Engineer: The target is the DUF721 domain-containing protein from Marinilabiliaceae, possibly just one domain of it: MERKDAQHIKSIIKEYLSQNRDLDHKMLENRVVRSWEKVIGKTVARATTNIYVYQGTLYLSINSSVMRNELLMLKDKIMQALNEEVGHQIVTAIVIR

The starting nanobody, numbered sequentially along its chain, is: QVQLQESGGGLVQAGGSLRLSCAKSGRTSRIDAMGWFRQAPGKEREFVAAINLSDGSTNYADSVKGRFTILRDKGMNTAYLQMNSLEPEDTAVYYCAASSLGTGGDRVASFWGQGTQVTVSS

Predicted structure:
Amino acid sequence: MERKDAQHIKSIIKEYLSQNRDLDHKMLENRVVRSWEKVIGKTVARATTNIYVYQGTLYLSINSSVMRNELLMLKDKIMQALNEEVGHQIVTAIVIR
Amino acid sequence: QVQLQESGGGLVQAGGSLRLSCAKSGRTSRIDAMGWFRQAPGKEREFVAAINLSDGSTNYADSVKGRFTILRDKGMNTAYLQMNSLEPEDTAVYYCAASSLGTGGDRVASFWGQGTQVTVSS
């Protein structure tokens, strides 16, 4: 009886922790997106027409070719700054369109 | 103000090699990355390579991976572009660039050299 109860409780705890990890991950991804203007400044943020995170990759649509080129040079620094801002290693790659 | 001076361009036969240099000078704000762009006649300027000056990490355009290597001087005042296995399609004016990302996310700043011609003949 005790062993069966312990297995059932362990399963419930495991499912609860998995659901919380998924929610925490989505919240961190949202925090990365919301941190964009703080990290990159208002000028680039206003030129950013789309921004989202998918599978650890930050996707950016920038409506200026000059700004896209500047960001290509700074990819690693931007990634470091975003991850430091949210306190977790969320962004592992950047794609600039 | 940051000033950039390219050198090392010239004419080379296909399959050959060249090394470009870019010397950074002037009173400096912090510079986070140096890199190279190129522009062929009638085409847009395109990214070639960049190096992060703090940790030495590098990023390359797909068209030059395995052939080009970006390097930096220990003093972080000079960036180099080693170009091997050159092809006629690599013919362009090559521009050095330096960029910074401000603390607190205030702004991106970039500085450009005047360019050096690289011509690869068949």

Analyst: Every structure and binding outcome here comes from prediction rather than measurement.

Engineer: The first trial changes the binder's CDR3, Ser99 to Val and Ser110 to His. Ser99 rests against target Met73 and Leu74, and Ser110 hydrogen-bonds to target Glu70. Would this improve on our reference, the starting design?

Analyst: No, it's a predicted setback. Val99 adds contact with Glu70, and His110 keeps the hydrogen bond. The larger side chains may crowd this patch, but neither can be blamed individually.

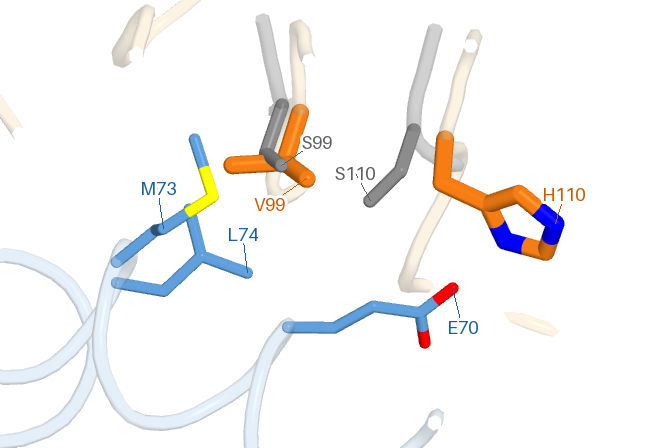
Ser99 to Val and Ser110 to His beside target Glu70, Met73 and Leu74, with old side chains gray, new ones orange and target residues blue. These views use one predicted model apiece and draw its polar contacts as dashes; the discussion ignores those that don't recur across predictions.

Engineer: Binder Ser100, in CDR3, only grazes target Leu74. Predict the consequence of Ser100 to Phe.

Analyst: Probably weaker engagement. The ring also just brushes Leu74, so it seems to add a greasy surface with nowhere to bury it.

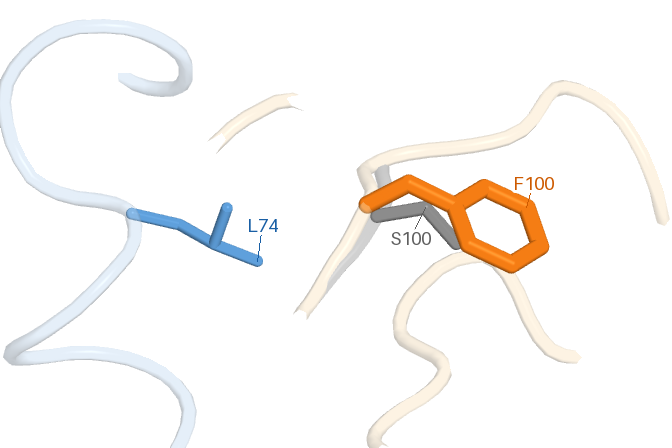
Ser100 to Phe near target Leu74.

Engineer: What's binder Ser110 to Thr likely to do, given the serine's hydrogen bond to target Glu70?

Analyst: Likely nothing, so the reference stays. Threonine keeps the hydroxyl and the bond. Binder Arg107 gains contact with target Gly41, without evident benefit.

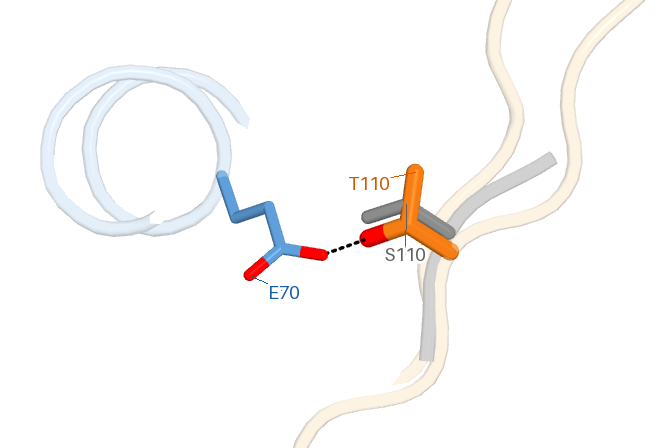
Ser110 to Thr beside target Glu70.

Engineer: In CDR2, binder Asp55 has only marginal contact with target Gln80. Would Asp55 to Ser improve on the reference?

Analyst: Yes, a predicted improvement, and it becomes the reference. Binder Ser55 and Asn52 now hydrogen-bond to target Asp76, while Ser57 trades its bond there for packing. Binder Arg107 also gains a bond to the backbone of target Val39. Replacing a negative charge near Asp76 with a hydrogen-bond donor plausibly relieves repulsion.

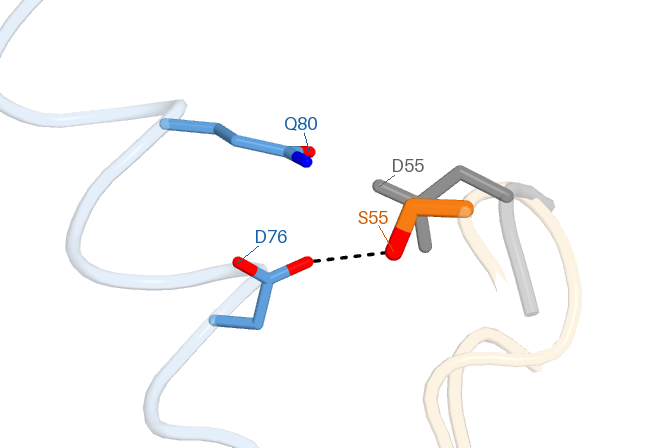
Asp55 to Ser near target Asp76 and Gln80.

Engineer: Next come binder Asn59 to Gln and Ser110 to His. Asn59, in CDR2, hydrogen-bonds to the backbone of target Leu72, and Ser110 to target Glu70. What do you predict?

Analyst: Probably weaker engagement. Gln59 keeps its bond, but His110 merely leans on Glu70. Binder Ser57 and Val108 lose their packing against Asp76 and Glu70, respectively. His110 has now appeared in both unfavorable pairs, which is suggestive without isolating it.

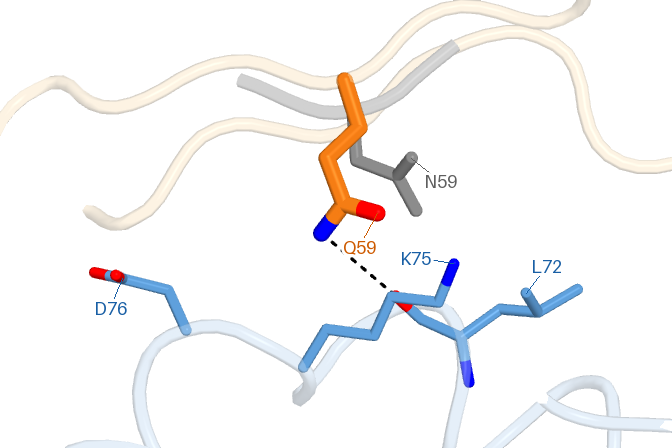
Asn59 to Gln near target Leu72, Lys75 and Asp76.

Engineer: What are binder Asn52 to Tyr and Ser100 to Phe likely to do? Asn52 hydrogen-bonds to target Asp76, while Ser100 skims target Leu74.

Analyst: Likely diminish binding. Tyr52 lies against target Asp76 and Lys77 and bonds to Gln80 instead. Binder Ser57 replaces Ser55 in bonding to Asp76, and Leu101 loses target Ile40. Phe100, still hardly in contact, was unfavorable alone, so the tyrosine's share is unclear.

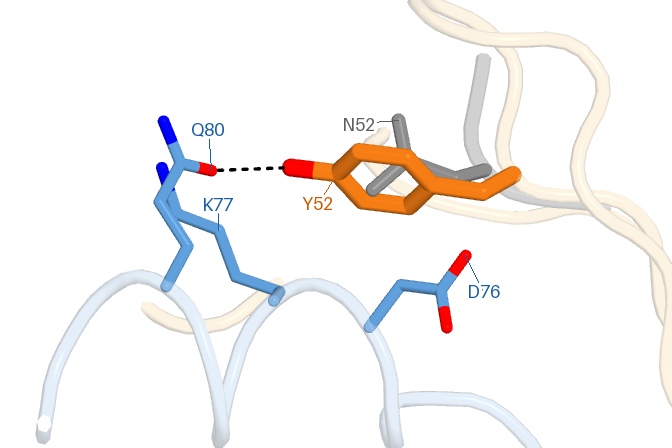
Asn52 to Tyr near target Asp76, Lys77 and Gln80.

Engineer: Binder Ala98, in CDR3, scarcely reaches target Met73. Would Ala98 to Gly give us a better design?

Analyst: No, the prediction is a setback. Gly98 is just as peripheral, and binder Leu101 even gains contact with target Leu74. The contacts don't explain it, though glycine may loosen the base of the loop.

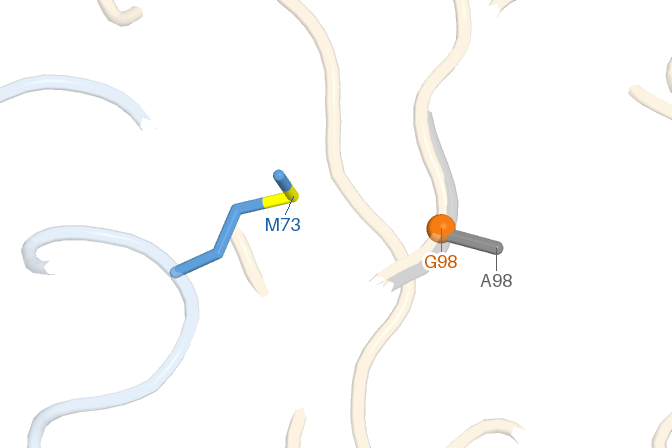
Ala98 to Gly near target Met73.

Engineer: Binder Ser110 to Thr returns, now alongside Ser55. The serine still bonds to target Glu70. What's your prediction?

Analyst: Probably no change in engagement, and we keep Ser110. Threonine again preserves the bond, suggesting that either small hydroxyl side chain serves this carboxylate.

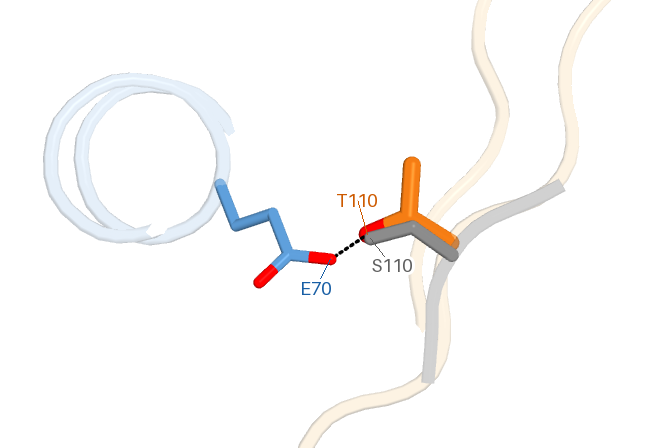
Ser110 to Thr with target Glu70.

Engineer: In CDR1, binder Asp32 forms a salt bridge with target Lys77, while Ser99 sits against target Met73 and Leu74. What are Asp32 to Gly and Ser99 to Gln likely to do?

Analyst: Likely diminish binding greatly. The complex can't be modelled with confidence, so there are no reliable new contacts. Glycine cannot form the salt bridge and glutamine may be too large, but their effects can't be separated.

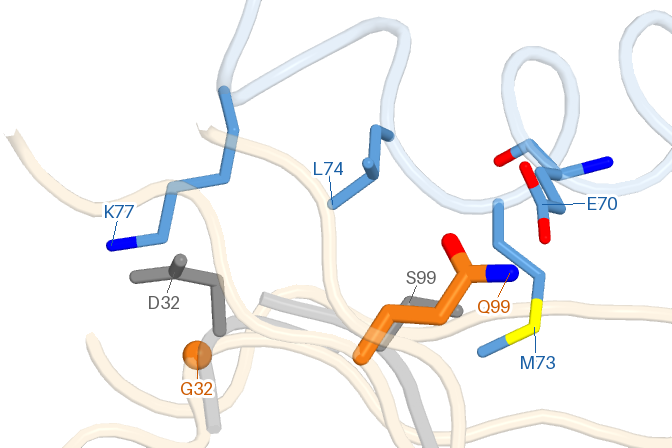
Ser99 to Gln and Asp32 to Gly near target Glu70, Met73, Leu74 and Lys77.

Engineer: Binder Arg107, in CDR3, hydrogen-bonds to the backbone of target Lys38 and Val39, and lies along Val39, Ile40 and Gly41. Would Arg107 to His be an upgrade?

Analyst: No, it's predicted to be a lateral change, so Arg107 stays. Histidine keeps those contacts and adds a bond to the Gly41 backbone. Backbone bonding may matter more here than a full positive charge.

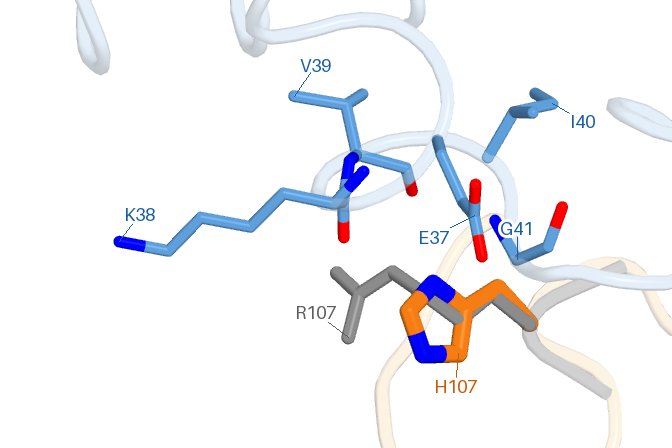
Arg107 to His beside target Lys38, Val39, Ile40 and Gly41.

Engineer: Binder Ala33, in CDR1, touches target Met73, and Leu101, in CDR3, nestles among target Val39, Ile40, Lys77 and Ile78. Predict the consequence of Ala33 to Phe with Leu101 to Trp.

Analyst: Probably much weaker engagement. Phe33 extends to target Leu74 and Lys77, Trp101 reaches Ala81, and binder Asp106 bonds to the backbone of target Thr43. But binder Asp32 loses its salt bridge, and Asn52 its bond to Asp76. Together the rings seem to displace useful polar contacts.

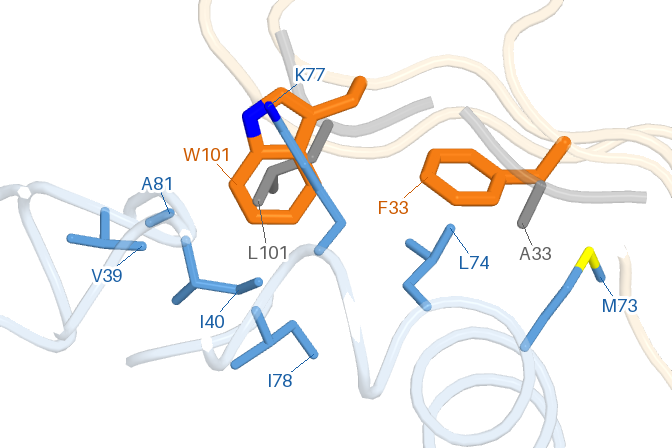
Leu101 to Trp and Ala33 to Phe among target Val39, Ile40, Met73, Leu74, Lys77, Ile78 and Ala81.

Engineer: Binder Gly105, in CDR3, just brushes target Gly41 and Lys42. What's Gly105 to Arg likely to do?

Analyst: Likely nothing, and it isn't carried forward. The arginine finds no lasting partner on the target, so it presumably faces solvent.

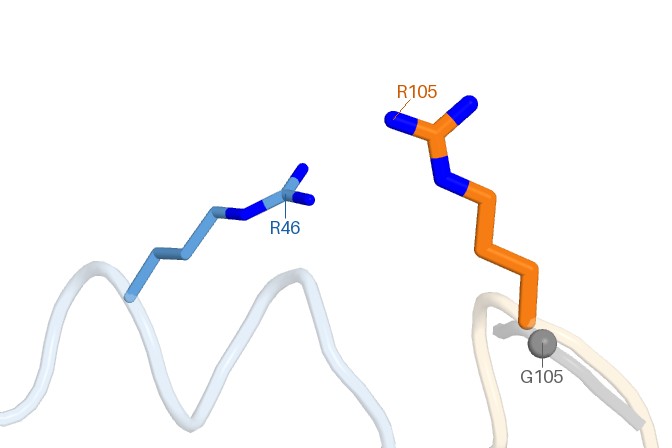
Gly105 to Arg with target Arg46.

Engineer: Would binder Asn59 to Glu with Gly105 to Gln beat the reference? Asn59 bonds to the backbone of target Leu72, and Gly105 is at the fringe, by target Gly41 and Lys42.

Analyst: No, a predicted setback. Glu59 trades the backbone bond for a salt bridge with target Lys75, and Gln105 makes no stable contact. Since arginine was tolerated at 105, I suspect the trade at 59, though this pair doesn't isolate it.

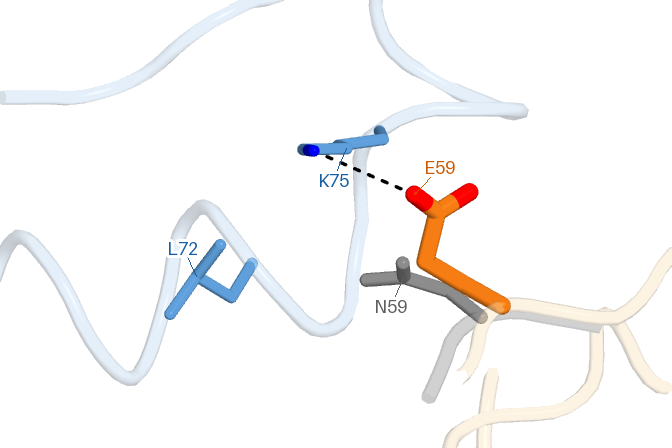
Asn59 to Glu near target Leu72 and Lys75.

Engineer: Now binder Ala33 to Pro and Ser110 to Asn. The alanine contacts target Met73, and the serine bonds to target Glu70. What do you expect?

Analyst: Probably far weaker engagement. Pro33 adds contact with target Leu74, but Asn110 touches Glu70 without bonding. Binder Asn52 and Ser55 lose their bonds to target Asp76, though Ser57 gains one. Proline may distort CDR1 and disturb CDR2, but either mutation could contribute.

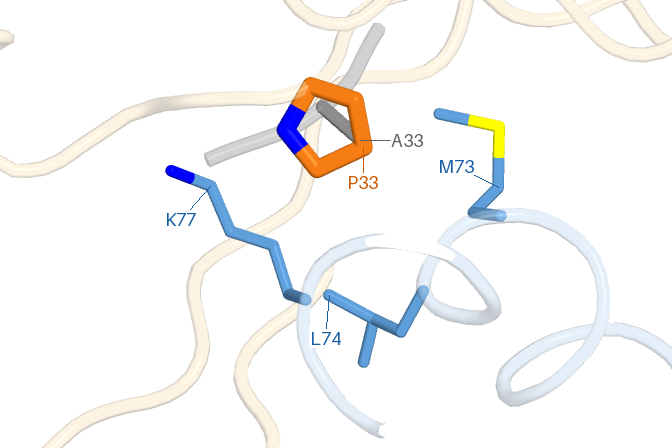
Ala33 to Pro near target Met73, Leu74 and Lys77.

Engineer: What are binder Ser57 to Arg and Leu101 to Tyr likely to do? Ser57 rests on target Asp76, and Leu101 on target Val39, Ile40, Lys77 and Ile78.

Analyst: Likely diminish binding. Arg57 forms a salt bridge with Asp76. Tyr101 reaches target Leu74 and Ala81 and bonds to the Val39 backbone, which binder Arg107 stops doing. It also leaves Ile40 and Ile78, and that lost hydrophobic packing may outweigh the polar gains.

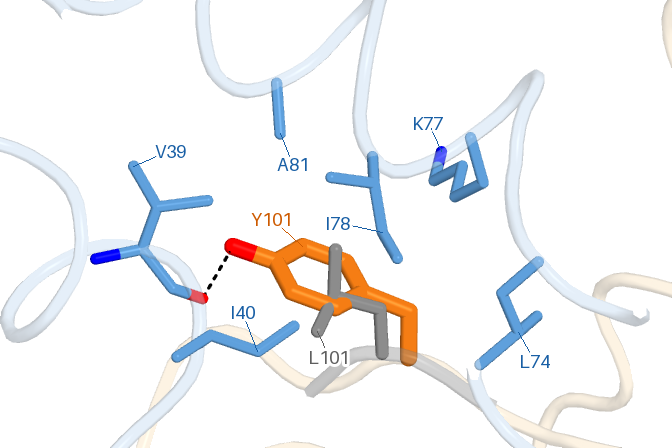
Leu101 to Tyr among target Val39, Ile40, Leu74, Lys77, Ile78 and Ala81.

Engineer: Take binder Leu101 to Phe alone, starting from those same leucine contacts. Would that improve on the reference?

Analyst: No, it's a large predicted setback. Phe101 keeps them all and adds target Leu74 and Ala81, while binder Ser57 loses its packing on Asp76. More contact evidently needn't mean a better fit. With the tryptophan and tyrosine pairs, this suggests the site prefers leucine's branched shape to a ring.

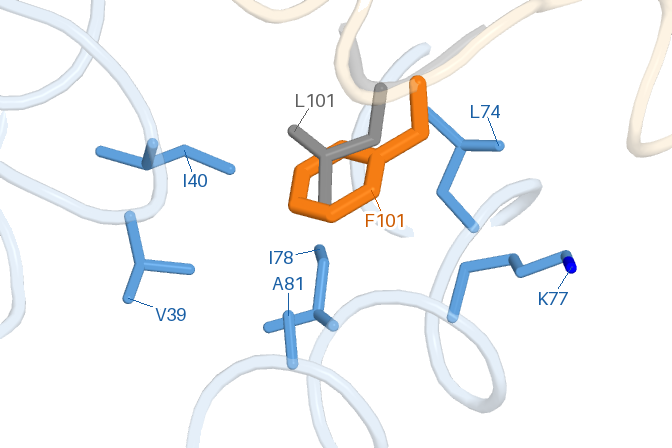
Leu101 to Phe among target Val39, Ile40, Leu74, Lys77, Ile78 and Ala81.

Engineer: Predict the consequence of binder Asp32 to Glu with Arg107 to Leu. Asp32 pairs with target Lys77, and Arg107 bonds to the backbone of target Lys38 and Val39.

Analyst: Probably much weaker engagement. Glu32 keeps the salt bridge, but Leu107 loses the backbone bonds and touches only target Ile40. Binder Leu101 also loses target Ile78, and Ser110 its bond to Glu70. Leucine's inability to donate side-chain hydrogen bonds may matter, but this trial can't apportion the loss.

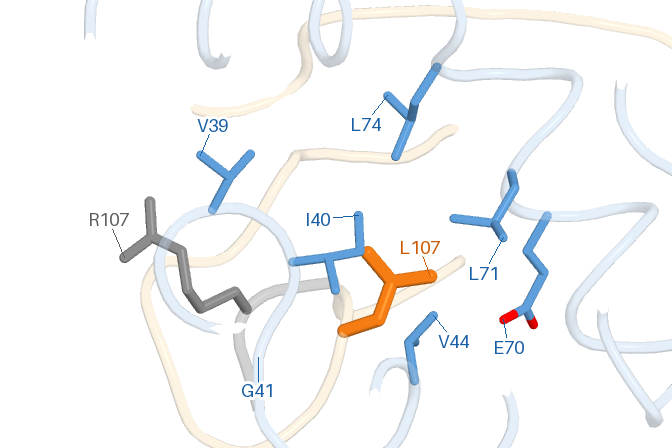
Arg107 to Leu near target Val39, Ile40 and Gly41.

Engineer: What's binder Asp32 to Glu likely to do by itself, at that salt bridge with target Lys77?

Analyst: Likely diminish binding sharply. The bridge and packing persist, so the contacts offer no explanation; perhaps the longer side chain fits awkwardly. This mutation could account for the previous result, leaving Leu107's effect unresolved.

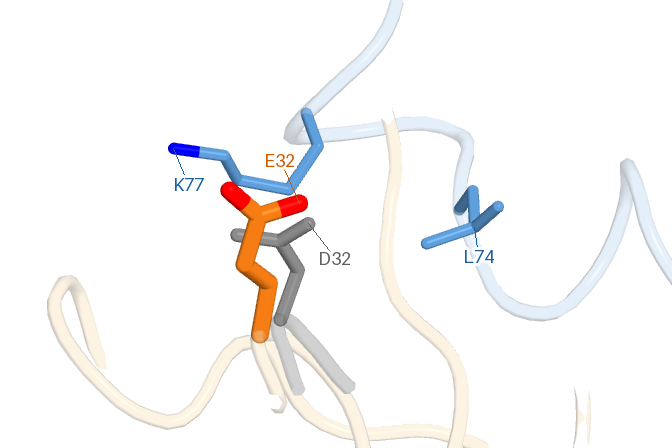
Asp32 to Glu near target Leu74 and Lys77.

Engineer: Binder Ala33 touches target Met73, and Ser99 touches Met73 and Leu74. Would Ala33 to Ser with Ser99 to Ala improve on the reference?

Analyst: Yes, a predicted improvement, and both are carried forward. Ser33 keeps its packing and adds a hydrogen bond to the Met73 backbone. Ala99 retains its contacts, now without a hydroxyl against those hydrophobic side chains. Both stay small, which plausibly suits this close approach, though neither earns the credit alone.

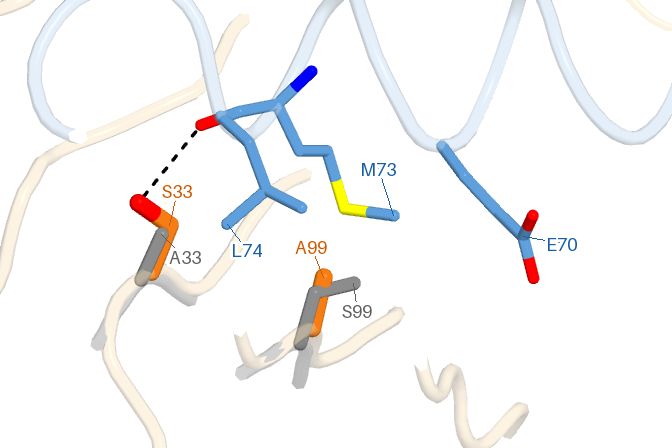
Ser99 to Ala and Ala33 to Ser near target Glu70, Met73 and Leu74.

Engineer: Which design comes out best overall?

Analyst: The one combining Ala33 to Ser, Asp55 to Ser and Ser99 to Ala. It has a confidently modelled interface and is predicted to bind far better than the start: QVQLQESGGGLVQAGGSLRLSCAKSGRTSRIDSMGWFRQAPGKEREFVAAINLSSGSTNYADSVKGRFTILRDKGMNTAYLQMNSLEPEDTAVYYCAAASLGTGGDRVASFWGQGTQVTVSS

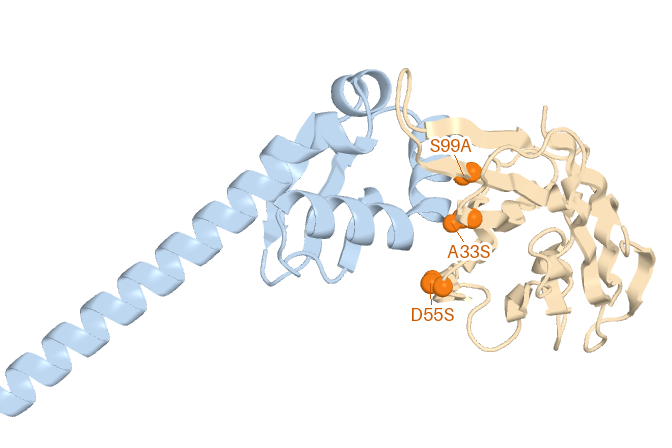
The final complex, with the target pale blue, the binder pale orange and side chains that differ from the start as orange spheres.

Engineer: So what does this target want from a binder?

Analyst: The predictions favor small side chains around target Met73 and Leu74, namely binder Ser33 and Ala99, beside the unchanged Ala50 and Ala97. Framework Phe37 and Phe47, never varied, cover target Met73 and Leu72. Binder Leu101 supplies aliphatic packing against target Ile40, Lys77 and Ile78, with Val108 against Ile40 and Leu74.

Around that core, they favor short polar groups: binder Asp32 for target Lys77, neutral donors Asn52 and Ser55 for Asp76, Asn59 for the Leu72 backbone, and serine or threonine at 110 for Glu70. Arginine or histidine at binder 107 serves the backbone of target Lys38 and Val39, while 105 tolerates arginine without gain.

The single mutations argue against phenylalanine at binder 100 or 101, glycine at 98, glutamate at 32 and aspartate at 55. Less certainly, the pairs argue against bulk at 33 and 99, proline at 33, and histidine or asparagine at 110. Throughout, the predictions favor a close fit with intact hydrogen bonds over simply adding contacts or salt bridges.